Nanobody substitutions against a DUF1579 domain-containing protein

Target, a DUF1579 domain-containing protein: MKKINGLVLVVCLSLGFNQLAAQENVKSQFDFWIGEWDVYKYGTDTLVGKSKISSILDGHGILEEYEAIGSKYRGTSLNKYNQLSGQWEQYYIDNSGLTLHLKGQLKEDKMILGNSVQRGEKTIQNRITWQAEPGKSSVRQTWTQLQEDTGNDKNKDSTDWALLFDGEYKPRSK

Starting nanobody, numbered sequentially rather than by an antibody scheme: EVQLVESGGGVVQPGGSLRLSCVASRINFDASFMAWYRQTPGNQRDWLATISVEGFESYADSVKGRFTVSRDNAKNTVYLQMNSLRPEDTALYYCRDVFGAYWGQGTLVTVSS

This is the structural model for those sequences.
Amino acid sequence: MKKINGLVLVVCLSLGFNQLAAQENVKSQFDFWIGEWDVYKYGTDTLVGKSKISSILDGHGILEEYEAIGSKYRGTSLNKYNQLSGQWEQYYIDNSGLTLHLKGQLKEDKMILGNSVQRGEKTIQNRITWQAEPGKSSVRQTWTQLQEDTGNDKNKDSTDWALLFDGEYKPRSK
Amino acid sequence: EVQLVESGGGVVQPGGSLRLSCVASRINFDASFMAWYRQTPGNQRDWLATISVEGFESYADSVKGRFTVSRDNAKNTVYLQMNSLRPEDTALYYCRDVFGAYWGQGTLVTVSS
């Protein structure tokens, strides 16, 4: 009877190891964003910001610290894979008093986070994407917002979305 | 309380140009995402253009190539340069912080021959 306990222990350990390995793999999905960055307007040499993206809490979290150039704008976010929901989450705050709670996942080499925010009787939808650029050491981040006259069932293409940010993160060398 | 004051509207012929201004007060303007909207009687306000804190510009298809948004943080002012105006551009024009709740009174643009 106690020898059946050995088989159960092997099954439990196997399940535990698989769970740990799956957690580690998912936890690293956003690591391409970690670094100290000079941020340029995409497709140009115009510096628009500086960003420090740090691994925190033994790799369980990512901290963003962003400063715009030429304005007093600053933002910060906490980023984590939520094991209970199976999604990545970002909590973003800035010095305009904005709060965003974004959710999503890595899909086809892009981290895609979004939300819907109620403003009066209208809905604002945010979508932010991050992609490590193929063959480069840079990251592209694009933030678009659907301007309220449509819901999800309108299924408008990207031309109806306001561009709030399109930055290229280049490693800060010096 | 946030105040938004639009100006620069008027009567112009088709093909003409106007430059609208919006002065914002009691707002952290440097950290604000500013946008322009317009409204015709009996309709909702339509989004036209947005300028981010970093100066990223975006435009609705109906005005792309004809309208240009810009900002001057030292003056707490956002601008809309409107070129190649059409009768369909006749509307009341508003600015707004994208994430704010407040509207100004608007400025009227009339495009007619």

All structures here, and all gains, losses or ties in binding, are computed rather than measured.

1. Here S52K+D97E is predicted to lower binding sharply relative to the reference, meaning the best design so far (initially the starting nanobody). Binder Ser52 in CDR2 rests against target Leu164 and hydrogen-bonds to its backbone, while Asp97 in CDR3 has no lasting contact. The variant has no reliable bound structure. Lysine may be too long for the serine's space, but the two effects cannot be separated.

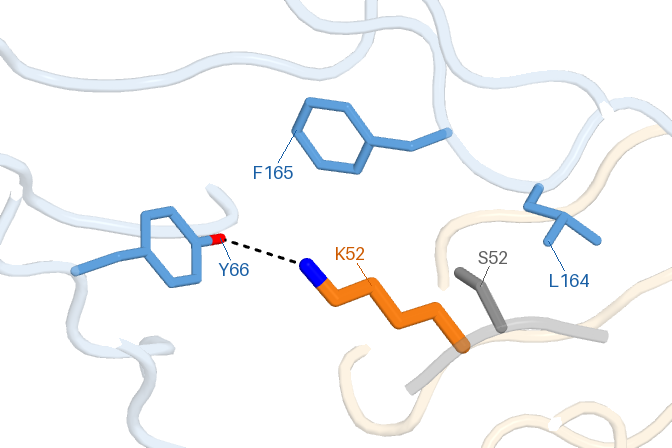
S52K near target Tyr66, Leu164 and Phe165, with the old side chain gray, the new one orange and target residues blue. Each close-up shows one of several predicted models, with close polar atoms joined by dashes; some don't hold up in repeat predictions, and the text doesn't count them.

2. Variant N28P+F99S is modelled as looser than the reference. In CDR1, Asn28 loses its hydrogen bond to the target Asn95 backbone, and proline lies against target Ser96 instead. In CDR3, Phe99 covers target Leu98 and Trp143, whereas serine only grazes Ser96 and Leu98. Either loss could matter.

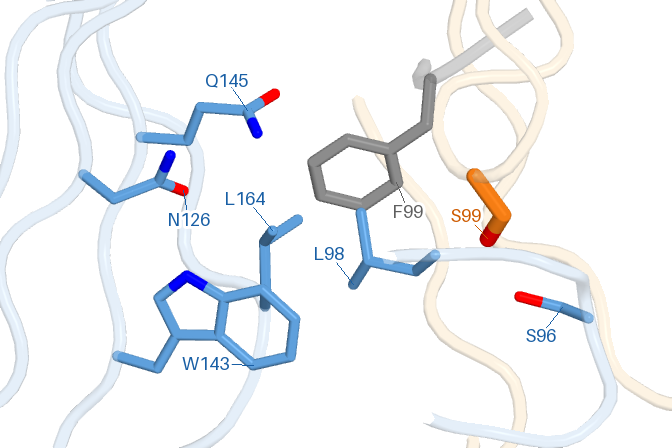
F99S near target Ser96, Leu98 and Trp143.

3. The sequence containing S32H is predicted to bind more tightly and becomes the reference. Ser32 in CDR1 has no consistent partner, but the larger histidine reaches target Ser96. That added contact seems to outweigh the loss of the bond from binder Asn28 to the target Asn95 backbone.

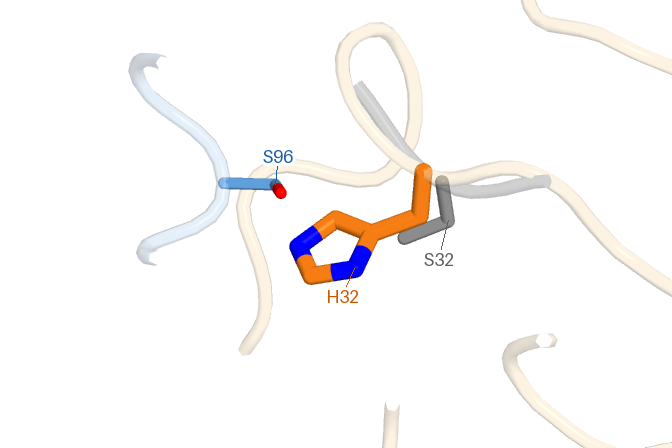
S32H beside target Ser96.

4. Here S58N greatly lowers predicted binding. Ser58 in CDR2 touches target Ala162 and Leu163 and hydrogen-bonds to the latter's backbone; asparagine keeps only the Leu163 packing. The nanobody shifts, losing hydrogen bonds to target Gln147 and Arg119 while gaining one to Gln145, so the cost may extend beyond this position.

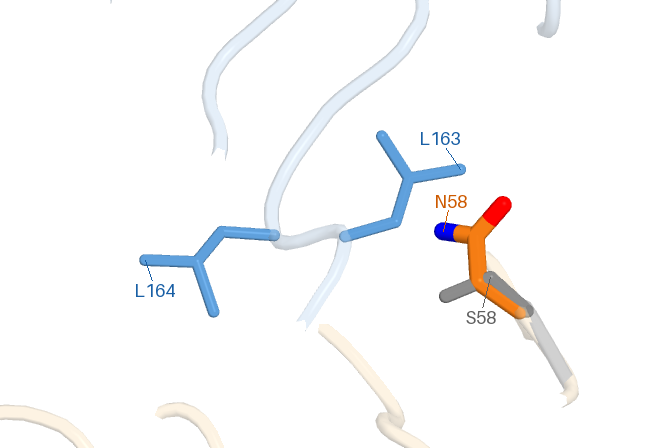
S58N near target Leu163 and Leu164, with the old binder overlaid on the new pose.

5. Variant D30E is computed to be about level with the reference and is not kept. Asp30 in CDR1 only brushes the target's Ser71 to Tyr73 loop, while the longer glutamate settles against Ser71 and Lys72. Any benefit may be offset as binder Asp46 nears the similarly charged target Asp149.

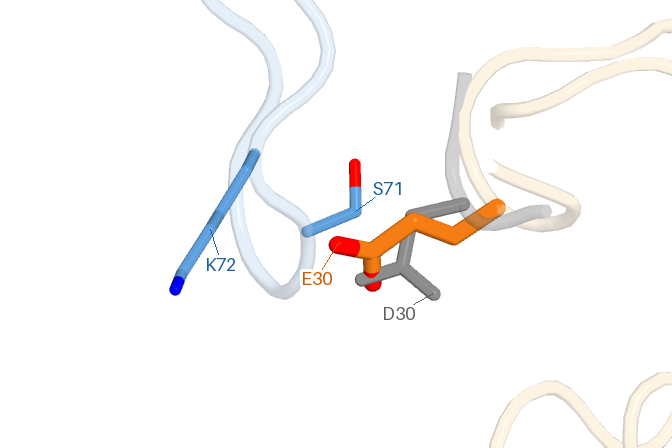
D30E beside target Ser71 and Lys72.

6. The sequence containing N28D+E54S is expected to bind far more loosely. Binder Asp28 gains a salt bridge to target Lys72. However, Glu54 in CDR2 lies against target Val48, Tyr66, Ala68 and Phe165 and hydrogen-bonds to Tyr66. Serine retains only Val48 among these, bonding to its backbone and that of Ile69, and the nanobody moves. The shorter reach plausibly costs more than the salt bridge returns.

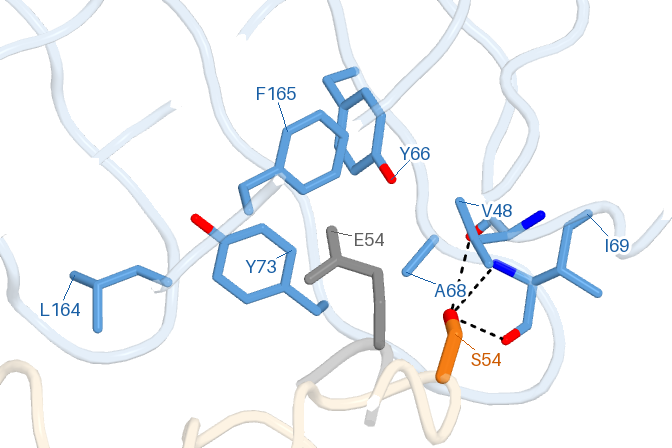
E54S among target Val48, Tyr66, Ala68, Ile69 and Phe165.

7. Here S52F lowers modelled binding. Binder Ser52 now just skims target Leu164, whereas phenylalanine reaches Tyr66, Ala68, Tyr73 and Phe165. The ring suits those neighbors chemically but appears to displace the nanobody: binder Phe33 leaves target Trp143, and binder Tyr37 loses its hydrogen bond to target Gln147.

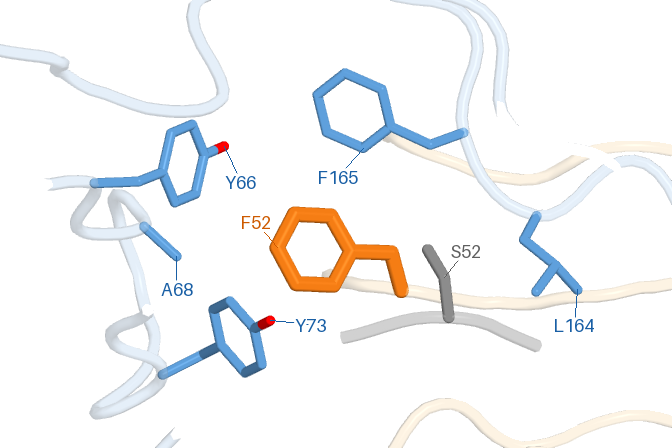
S52F among target Tyr66, Ala68, Tyr73, Leu164 and Phe165.

8. Variant H32S+E54D is predicted to be much looser than the reference, with no dependable placement on the target. It removes the helpful histidine beside target Ser96 and shortens binder Glu54 by one carbon. Aspartate preserves the charge but may fall short of target Tyr66.

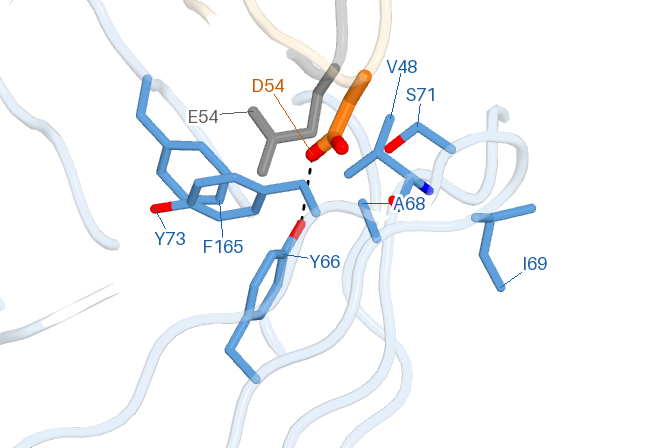
E54D near target Val48, Tyr66, Ala68 and Phe165.

9. The sequence containing S58N+F99S is computed to bind more tightly, and both substitutions join His32 in the reference. Binder Asn58 again keeps only its packing against target Leu163, and Ser99 largely gives up phenylalanine's contacts with target Leu98, Trp143 and Leu164. The nanobody shifts, bringing framework Gln44 onto target Glu148 and framework Trp47 onto Leu163.

Only F99S separates this from variant 4, so serine helps alongside Asn58, despite appearing in the weaker variant 2. A smaller residue might let the shifted binder settle, but the contacts do not clearly explain the gain.

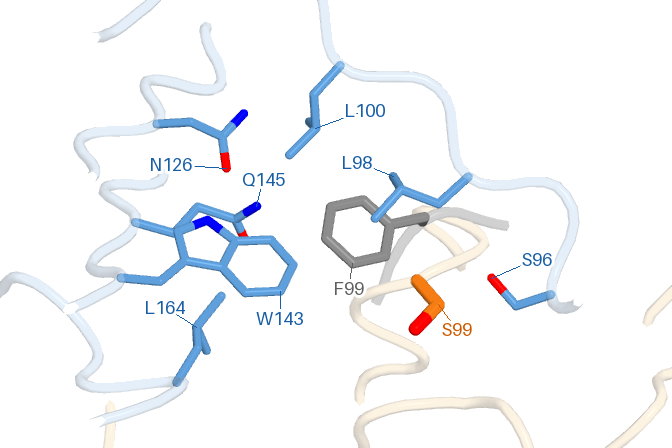
F99S near target Ser96, Leu98, Trp143 and Leu164.

10. Here T50R+S52K is predicted to reduce binding severely. Thr50 in CDR2 hydrogen-bonds to the target Leu163 backbone and sits against Leu164, which binder Ser52 lightly touches. No trustworthy complex emerges, probably because two long, positive side chains fit poorly against this hydrophobic stretch of strand.

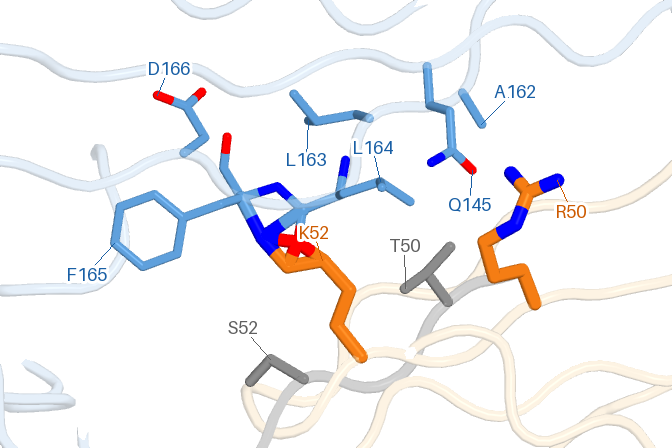
T50R+S52K along target Ala162 to Asp166.

11. Variant V53P+N58S is modelled as roughly equal to the reference, which stays. Proline in CDR2 contacts target Tyr73, as valine does, and binder Ser58 restores the hydrogen bond to the target Leu163 backbone. That bond is apparently not decisive in this background, unless the two substitutions cancel.

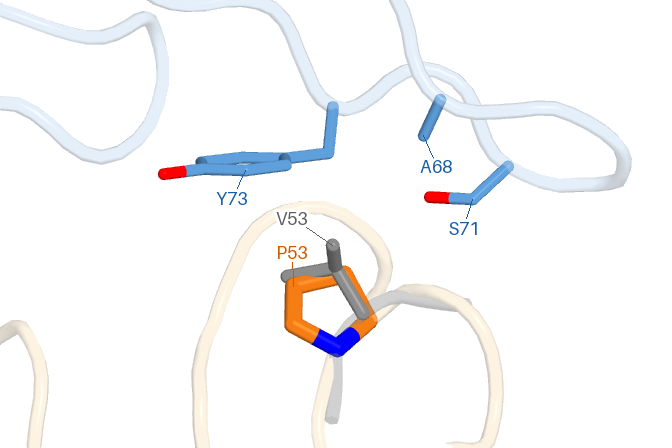
V53P near target Ala68, Ser71 and Tyr73.

12. The sequence containing T50Y is expected to bind much more weakly. It yields no convincing bound structure to inspect. Threonine offers a short hydroxyl group to the target Leu163 backbone while fitting against Leu164, and a tyrosine ring probably cannot do both in that space.

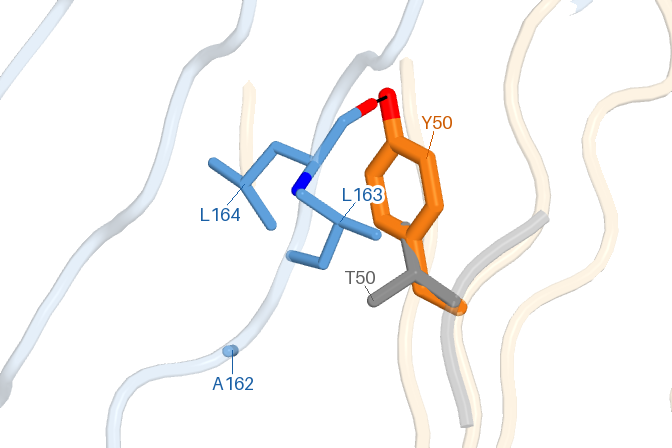
T50Y beside target Ala162, Leu163 and Leu164.

13. Here A31I+N58I keeps predicted binding about steady and is not carried forward. Ile31 in CDR1 adds target Lys72 and Tyr73 to alanine's contacts with Asn95 and Ser96. Binder Ile58 touches target Phe165 as well as Leu163. Meanwhile binder Phe33 loses target Trp143 and Leu164, so the extra hydrophobic bulk seems to trade one contact area for another.

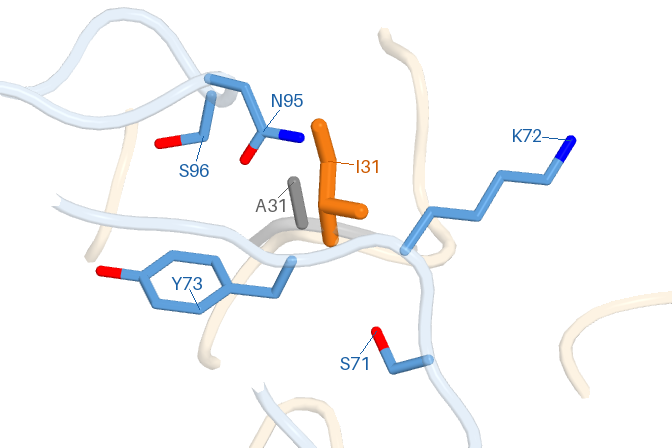
A31I among target Lys72, Tyr73, Asn95 and Ser96.

14. Variant D30S+V53I is computed to be far looser than the reference. Binder Ser30 loses aspartate's faint contact with target Ser71 and Lys72, while Ile53 still meets target Tyr73. The nanobody repositions: framework Arg45 gains a salt bridge to target Asp149, but CDR1 contacts with Asn95, Ser96 and Tyr73 are lost. Loosening CDR1 may be the cause, though neither substitution can be singled out.

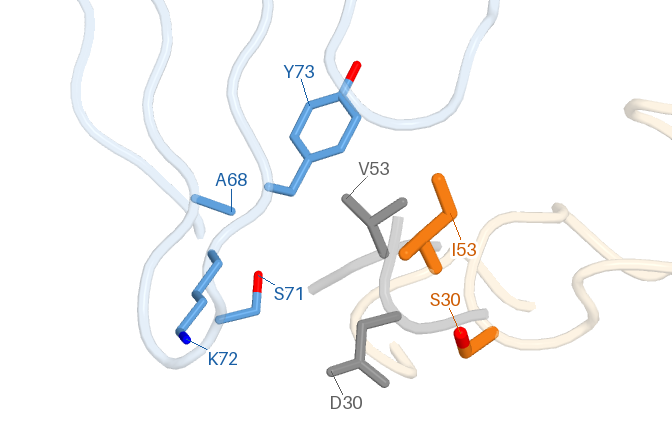
D30S+V53I near target Ala68, Ser71, Lys72 and Tyr73.

15. The sequence containing F33D is predicted to bind far less tightly. Phe33 in CDR1 spans target Tyr73, Trp143 and Leu164, whereas aspartate scarcely reaches the last two. The likely penalty is losing aromatic packing while placing a charge against a hydrophobic patch.

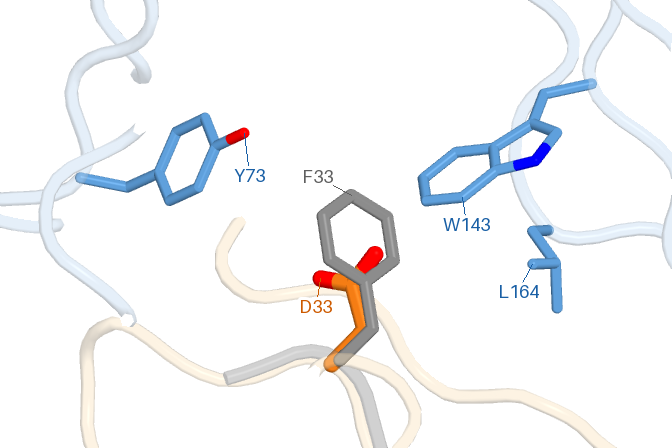
F33D facing target Tyr73, Trp143 and Leu164.

16. Here F33M+V98F strongly lowers modelled binding. Binder Met33 keeps target Leu164 but loses Tyr73 and Trp143. In CDR3, Phe98 extends valine's Leu164 contact to target Gln145 and Ala162. Together with variant 15, this suggests that position 33 needs its ring, although the bulk at 98 could also hurt.

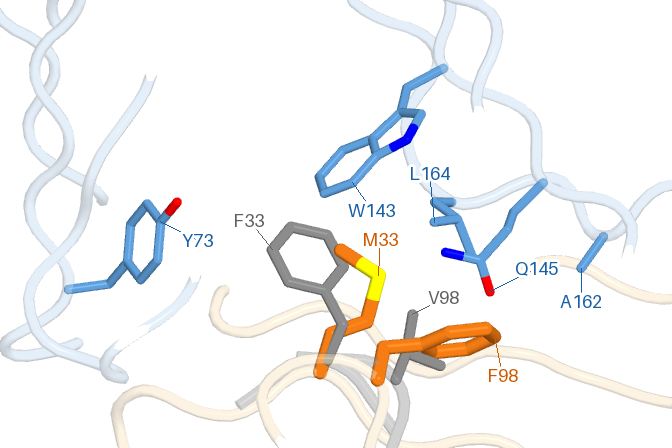
F33M+V98F near target Tyr73, Trp143, Gln145, Ala162 and Leu164.

17. Variant V53P+A101D is predicted to be tighter than the reference and replaces it. Binder Pro53 preserves the contact with target Tyr73. Ala101 in CDR3 hardly reaches target Arg119 and Ile124, but aspartate lies against both and forms salt bridges with Arg119 and Lys122. Charge pairing is a plausible explanation, since V53P also appears in the neutral variant 11, but neither substitution is tested alone.

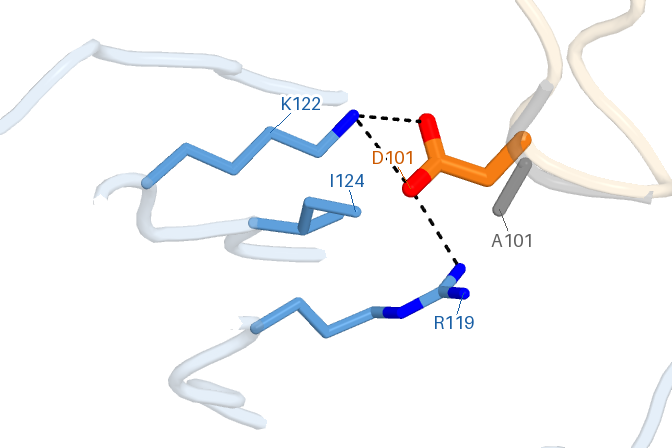
A101D beside target Arg119, Lys122 and Ile124.

18. The sequence containing T50W is computed to bind much more loosely. Tryptophan still touches target Leu164 but loses threonine's hydrogen bond to the Leu163 backbone, and binder Ala31 parts from target Asn95 and Ser96. As with arginine and tyrosine, position 50 appears to have too little room.

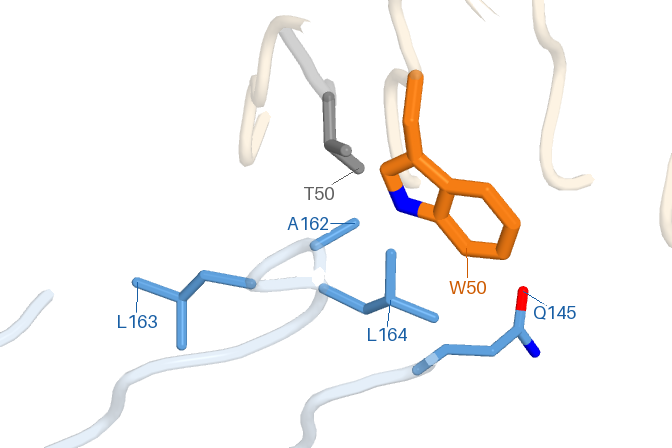
T50W near target Gln145, Ala162, Leu163 and Leu164.

The best design is variant 17, which carries S32H+V53P+S58N+F99S+A101D and is predicted to bind far better than the starting nanobody, with a confidently modelled interface.

Its sequence: EVQLVESGGGVVQPGGSLRLSCVASRINFDAHFMAWYRQTPGNQRDWLATISPEGFENYADSVKGRFTVSRDNAKNTVYLQMNSLRPEDTALYYCRDVSGDYWGQGTLVTVSS

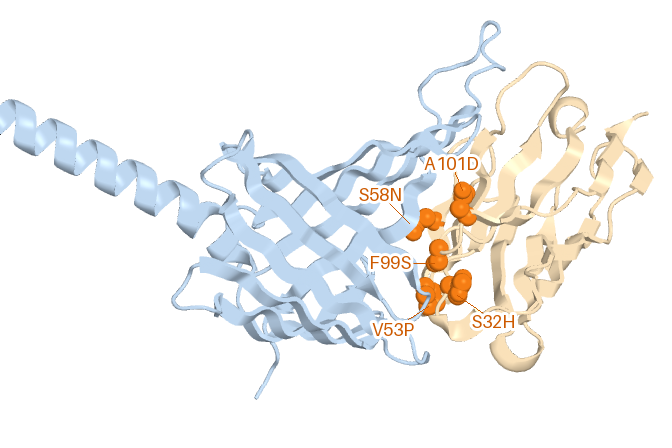
The whole final complex, with the target pale blue, the binder pale orange and side chains that differ from the start as orange spheres.

For this target, the predictions favor a binder that covers the hydrophobic patch of Tyr73, Trp143 and Leu164 with an aromatic ring, supplied here by Phe33. Along the target's Leu163 to Phe165 strand they favor small binder residues: Thr50, which bonds to the backbone, and Ser52. Binder Glu54 seems to need its full length to reach target Tyr66, although its replacements were tested only in pairs.

Around that core, the predictions favor binder His32 against target Ser96, and an acidic residue at 101 facing target Arg119 and Lys122, accompanied by a compact Pro53 on target Tyr73. Binder Asn58 and Ser99 are best carried together, since Asn58 fares poorly while Phe99 remains. The changes to avoid are bulky or long, positive side chains at 50 and 52, loss of the ring at 33, and shortening at 54. Added contacts also bring no predicted gain when they come with Phe33 pulling away from its patch.